Side-chain replacements in a minibinder against a Nocardia WXG100 protein

The target was a WXG100 family type VII secretion protein from Nocardia. Its site lay mainly along its helices, where nonpolar side chains mixed with glycines and charged residues, and extended to a loop near the N-terminus.

Target sequence: MSDFGVNPEALRATQPRFVSASDRVKAAAADLRRVIEAEGTCWGTDKIGQSFAKDYVPGADDGLKGTDGLAKVLTNLGESVVIIADKVQAQDQSTADRVNQIRP

The 94-residue binder met this site with two helices and their connecting loop.

Starting sequence: MSRERRRRIARLFAELVEIVIEVVEESLEELPANLGNGNSRTEKEIAKFFKKHLKKILSYLIFITKMFIRMSTDEEEKKELKKKLKKLKKKKKK

The predicted pose of the binder on its target:
């Protein structure tokens, strides 16, 4: 392993953290979705309820879609970290080839 | 009237934002501290990669936080969320 720069094993080890982060986001979003579905249209159709729903109905839908997108980004980041670790490892092999010159 | 239920839903969104921010910050702490300080081209490419993904994550967090601000019925909670939103936007501009 090269000591100058990114350690590919340390970088690769971050993948499970991003996958775990994605899973935690999904779990929190699922809990929220379950509560929203259980409450239904709890705000009613009167003037006060309709004013609340004007912001909350689109906000709940968009918020859940936003968390789905975030979970995908976190998972994709984890996968990409491994790809980058592989590229870094290839660069370290090239550097190791140069160091072989010190074997006279 | 379903005031209690509206407050419950708004509270759950606030908790979701807090969980997501905490999880993202913890996950980013595990990245090597020297990624942006390296001199090689590969190190610079890796730093650009993480910066792009951090910006995507921050964009989603900003979006989610804005939704919570719109849903909040408590002015004190809304002020706290606006403070978090401002910090997130500052991090994204970096």
């Amino acid at each position: 392993m090269s000591d100058f720069g990114v350690n590919p094993e340390a970088l690769r080890a971050t993948q499970p953290r991003f996958v775990s982060a994605s899973d935690r986001v999904k779990a929190a979003a699922a809990d929220l979705r379950r509560v929203i579905e259980a409450e239904g249209t709890c705000w009613g159709t009167d003037k006060i309820g309709q004013s609340f729903a004007k912001d909350y109905v689109p906000g709940a839908d968009d918020g859940l879609k936003g968390t789905d997108g975030l979970a995908k980004v976190l998972t994709n980041l984890g996968e990409s970290v491994v790809i980058i670790a592989d590229k870094v490892q290839a660069q370290d092999q090239s550097t190791a080839d140069r160091v072989n010159q010190i074997r006279p | 009237m379903s005031r209690e239920r509206r407050r419950r839903i708004a509270r759950l969104f606030a908790e979701l934002v807090e969980i997501v921010i905490e999880v993202v910050e913890e996950s980013l702490e595990e990245l090597p501290a020297n990624l942006g300080n390296g001199n090689s081209r590969t190190e610079k490419e890796i730093a650009k990669f993480f910066k792009k993904h951090l910006k995507k994550i921050l964009s989603y967090l900003i979006f989610i936080t804005k939704m919570f601000i719109r849903m909040s019925t408590d002015e004190e909670e809304k002020k706290e969320l606006k403070k978090k939103l401002k910090k997130l936007k500052k991090k994204k501009k970096k």

All structures and outcomes here were computed, so they are plausible predictions that await measurement. Each design was compared with the incumbent, the best binder up to that point. Replaced residues always belong to the binder, and the residues they touch to the target.

1. L28A+F63Y changed both helices. Leu28 had rested on target Phe18, and Phe63 on Asp62 and Gly66. Against the incumbent, this variant's predicted hold was looser. It could not be placed reliably on the target, so either the shortened side chain or the added hydroxyl may have been responsible.

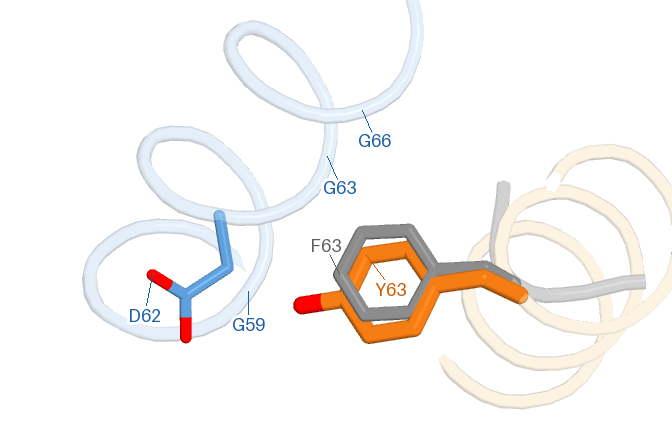
F63Y beside target Asp62, Gly63 and Gly66, with the old side chain gray, the new one orange and target residues blue. In every panel, a dashed line is a polar contact in that particular model; some don't hold up in repeat predictions, and the text doesn't count them.

2. S72T altered a loop serine just past the second helix that had no lasting target contact. The prediction suggested about the same binding. Threonine also stayed clear of the target, which probably left its extra methyl group with little to affect.

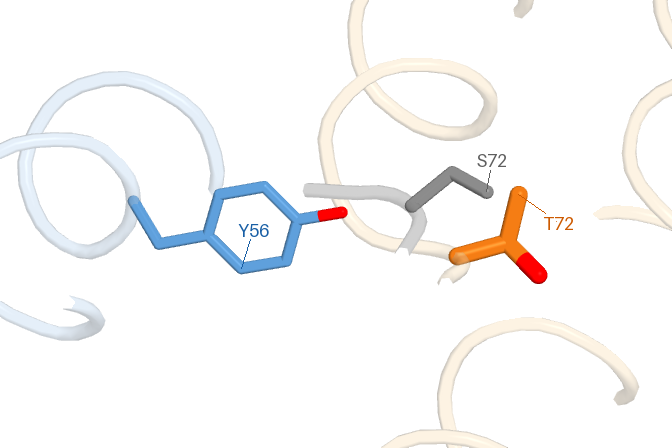
S72T, with target Tyr56.

3. A10W+R70V replaced Ala10 in the first helix, which had no steady partner, and Arg70 in the second, which grazed target Asp55. The binder was expected to bind less tightly. No dependable placement emerged, and the old contacts did not explain why.

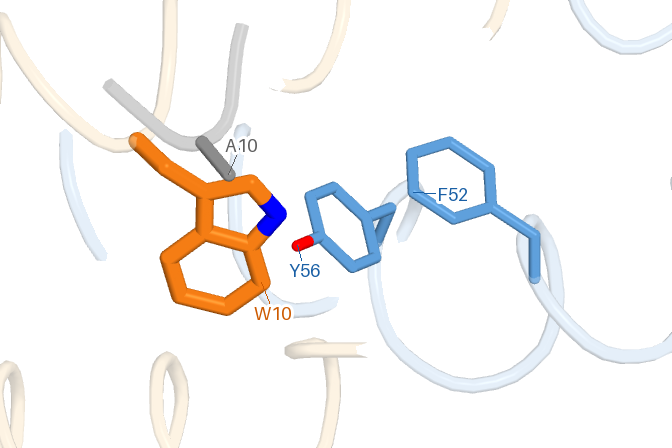
A10W overlaid on the earlier pose, with target Phe52 and Tyr56.

4. F13E put an acid in the first helix, where phenylalanine had lain against target Leu32, Ile36 and Ala60. The modelled grip was far firmer, and this design became the incumbent. Glu13 still touched Leu32 and now both leaned on and hydrogen-bonded to Tyr56. Elsewhere, binder Val24 took over from Val20 at target Leu70, and the connecting loop gained contacts with target Val6 and Leu11. Glutamate probably suited this spot because its carbon stem could meet nonpolar surface while its tip accepted the tyrosine's hydroxyl hydrogen.

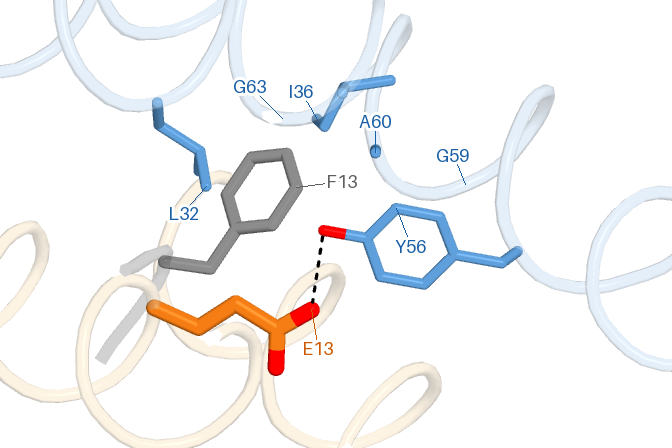
F13E among target Leu32, Ile36, Tyr56 and Ala60.

5. F63V+F68Y changed two rings in the second helix. Phe63 had covered target Gly66, while Phe68 had sat against Leu32 and Gly63. The calculation pointed to much poorer binding. The variant's position on the target was uncertain. Valine may have left the glycine uncovered, or tyrosine may have pushed a hydroxyl into nonpolar surroundings.

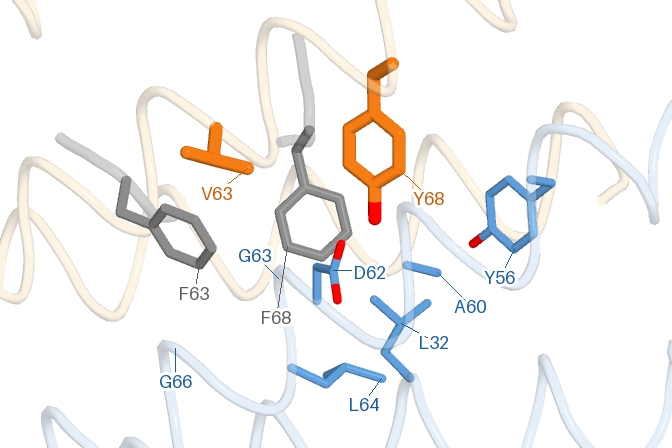
F63V+F68Y overlaid on the earlier pose, with target Leu32, Gly63, Leu64 and Gly66.

6. E13S+V23R replaced Glu13, the partner of target Leu32 and Tyr56, and Val23, which touched Ala21 and Arg24. Binding was predicted to be less tight. Ser13 only brushed Leu32 and made no bond to Tyr56. Arg23 kept valine's neighbors but brought positive charge close to target Arg24, whose salt bridge with binder Glu26 disappeared. Either change could have accounted for the decline.

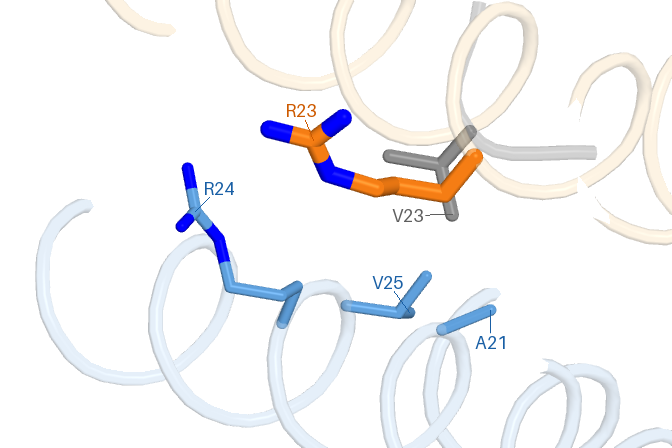
V23R near target Ala21, Arg24 and Val25.

7. E30L removed an acid at the end of the first helix that had lain against target Arg17. The computed hold was much looser than the incumbent's. Leu30 reached Thr14 and Phe18 as well as Arg17, while binder Leu35 lost target Leu11. The wider contact apparently failed to make up for removing negative charge beside an arginine.

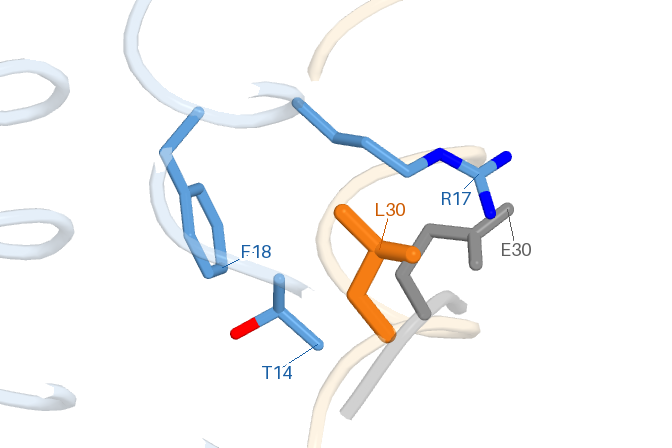
E30L with target Thr14, Arg17 and Phe18.

8. L16V shortened a first-helix residue that touched target Ala28. The model suggested poorer binding. Val16 kept Ala28, but contacts rearranged around it: binder Glu13 no longer leaned on target Tyr56, and binder Pro32 left target Val6. Valine branches close to the backbone and favors helices less than leucine, which may have changed how this helix sat.

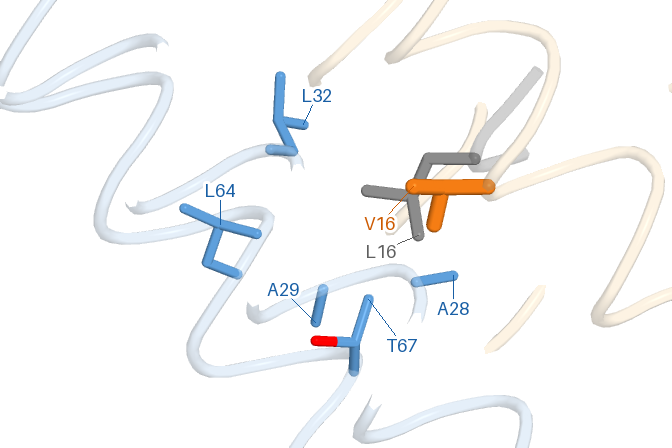
L16V with target Ala28, Ala29, Leu32 and Thr67.

9. F50M+M67F exchanged side-chain types along the second helix. Phe50 had contacted target Leu77, Val81 and Ile84, and Met67 had contacted Asp62 and Gly63. The variant was expected to bind about as tightly as the incumbent, which stayed. Met50 lost Val81, Phe67 kept the same partners, and binder His53 gained a hydrogen bond to target Ser80. Both positions may accept either large nonpolar residue, although opposing effects could have cancelled.

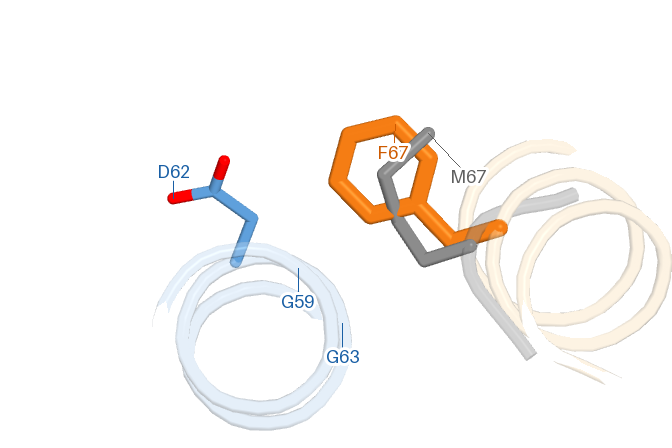
M67F beside target Gly59, Asp62 and Gly63.

10. R5S+Y60L replaced Arg5, salt-bridged to target Glu39, and Tyr60, which spanned Gly66, Gly69, Leu70 and Val73. The predicted hold was neither clearly firmer nor looser, so the incumbent remained. Ser5 hydrogen-bonded to Glu39, and Leu60 kept Leu70 and Val73 while leaving the glycines. Each probably preserved enough of its predecessor's role.

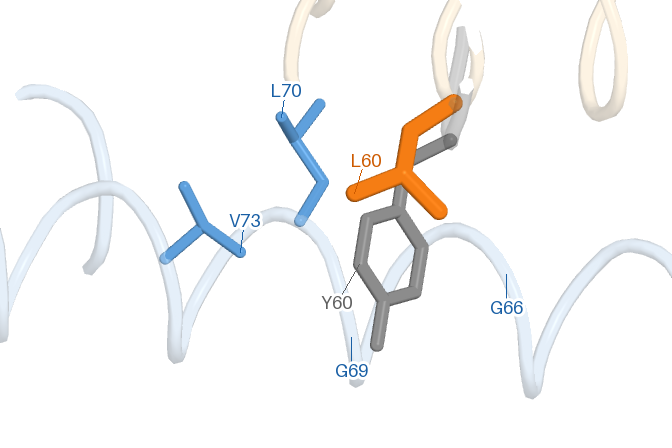
Y60L with target Gly66, Gly69, Leu70 and Val73.

11. R6M+E43P changed Arg6, which lay along target Phe52, and Glu43, which touched Phe4 from near the start of the second helix. The computation indicated much poorer binding. Met6 retained Phe52, but Pro43 had no stable partner. Proline lacks a backbone amide hydrogen and may have disturbed the helix, though neither replacement was tried alone.

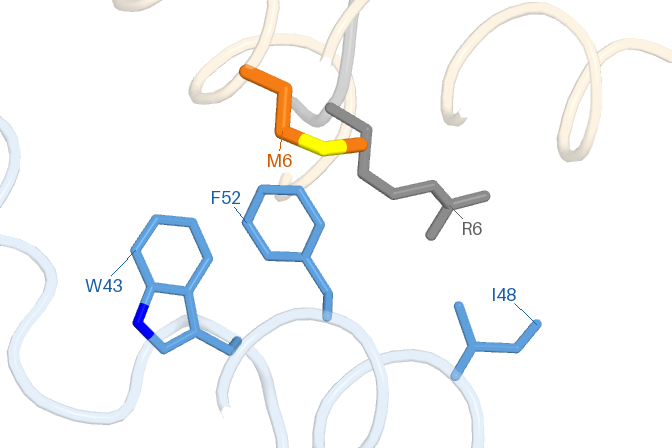
R6M near target Trp43, Ile48 and Phe52.

12. E13F+L16I restored the original ring in place of Glu13, which engaged target Leu32 and Tyr56, and replaced Leu16 beside Ala28. Weaker binding was predicted. Phe13 touched only Leu32, while Ile16 reached Val25, Ala28 and Thr67. Losing the Tyr56 hydrogen bond was a likely cause, consistent with design 4, but isoleucine's valine-like branching may also have contributed.

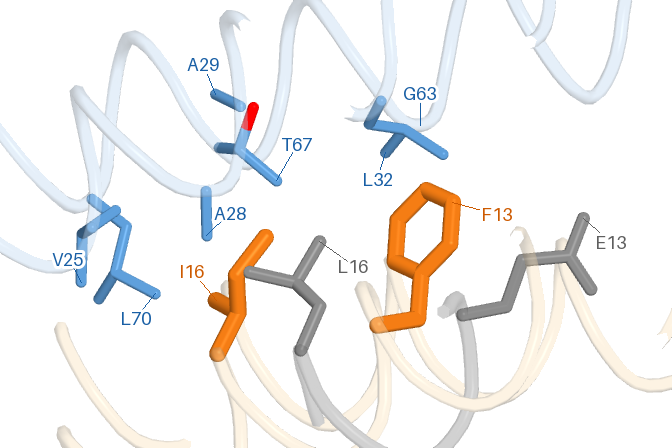
E13F+L16I, with the old binder overlaid on the new pose near target Val25, Ala28, Leu32 and Thr67.

13. N37A+M71L replaced Asn37, a loop residue without lasting target contact, and Met71, which ended the second helix against target Tyr56 and Gly59. The modelled grip was firmer, making this the incumbent. Ala37 remained unengaged, while Leu71 kept both partners and added Ala60. Leucine plausibly fitted the shallow surface beside the tyrosine better, although an indirect effect from the loop could not be excluded.

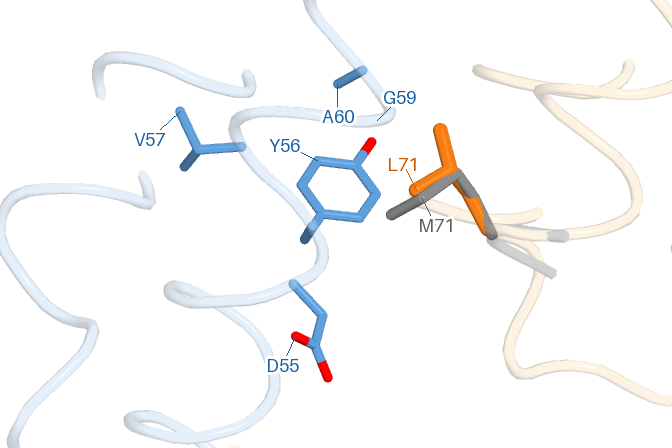
M71L with target Tyr56, Gly59 and Ala60.

14. S2N+I9L changed Ser2, which had no steady partner, and Ile9, which met target Phe52 and Tyr56 from the first helix. The prediction suggested better binding, and both replacements were carried forward. Asn2 made no lasting contact, whereas Leu9 added Trp43 to isoleucine's partners. Leucine's shape probably suited this aromatic cluster, though its effect was not isolated.

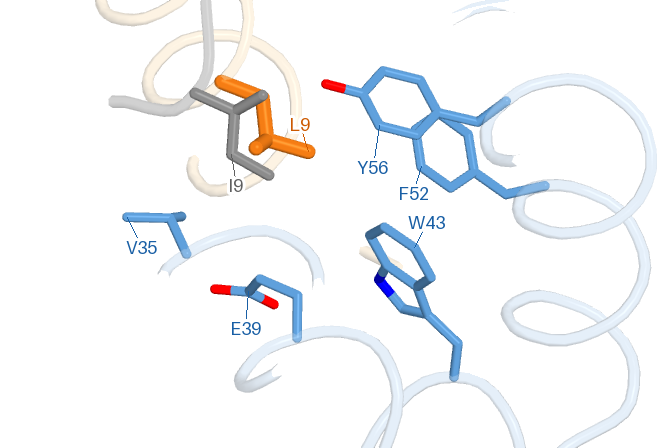
I9L among target Trp43, Phe52 and Tyr56.

15. L9F+L28Q replaced Leu9, set against target Trp43, Phe52 and Tyr56, and Leu28, which rested on Phe18. The binder was expected to bind far less tightly. Phe9 touched Val35 and Tyr56 but lost Trp43 and Phe52. Gln28 and neighboring binder Leu31 both lost target Phe18. An oversized ring, a polar group facing nonpolar surface, or both could have been responsible.

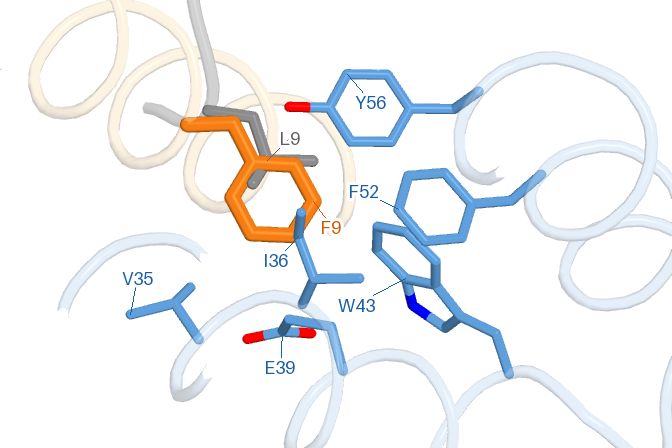
L9F with target Val35, Trp43, Phe52 and Tyr56.

16. P32A+F68K replaced loop residue Pro32, which touched target Val6 and Leu11, and Phe68, which lay against Leu32, Gly63 and Leu64. The predicted hold was far looser. The binder shifted on the target, and neither new residue kept a steady contact. Lysine was probably ill suited to that nonpolar patch, and alanine may have loosened the loop.

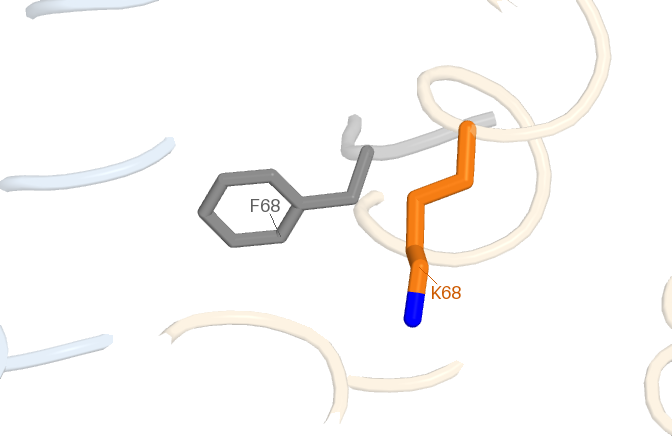
F68K, with the old binder overlaid on the new pose.

The best design overall was design 14, carrying S2N+I9L+F13E+N37A+M71L. It was predicted to bind far better than the starting binder, with a confidently modelled interface.

Final sequence: MNRERRRRLARLEAELVEIVIEVVEESLEELPANLGAGNSRTEKEIAKFFKKHLKKILSYLIFITKMFIRLSTDEEEKKELKKKLKKLKKKKKK

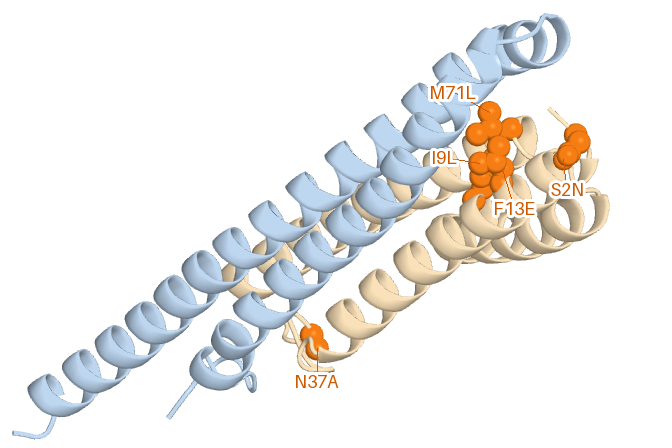
The final complex, with the target pale blue, the binder pale orange and side chains differing from the start as orange spheres.

The predictions favored a long nonpolar interface with well-placed polar partners. Around target Tyr56, they favored glutamate at binder position 13, the clearest single gain, flanked by leucines at 9 and 71, each introduced alongside another replacement. Leucine was preferred at 16, and glutamate at 30 beside target Arg17. The best design also kept binder Leu28 on target Phe18, Pro32 on Val6 and Leu11, Phe63 over Gly66, and Phe68 against Leu32 and Leu64, though these were only tested in pairs. Positions 5, 50, 60 and 67 tolerated the paired alternatives that preserved their main contacts.

The predictions argued against valine at 16 and leucine at 30. Less certainly, they disfavored positive charge near target Arg24, proline at 43, a bulky ring at 9, and added polarity at 28, 63 or 68. Touching more target residues did not by itself bring better predicted binding.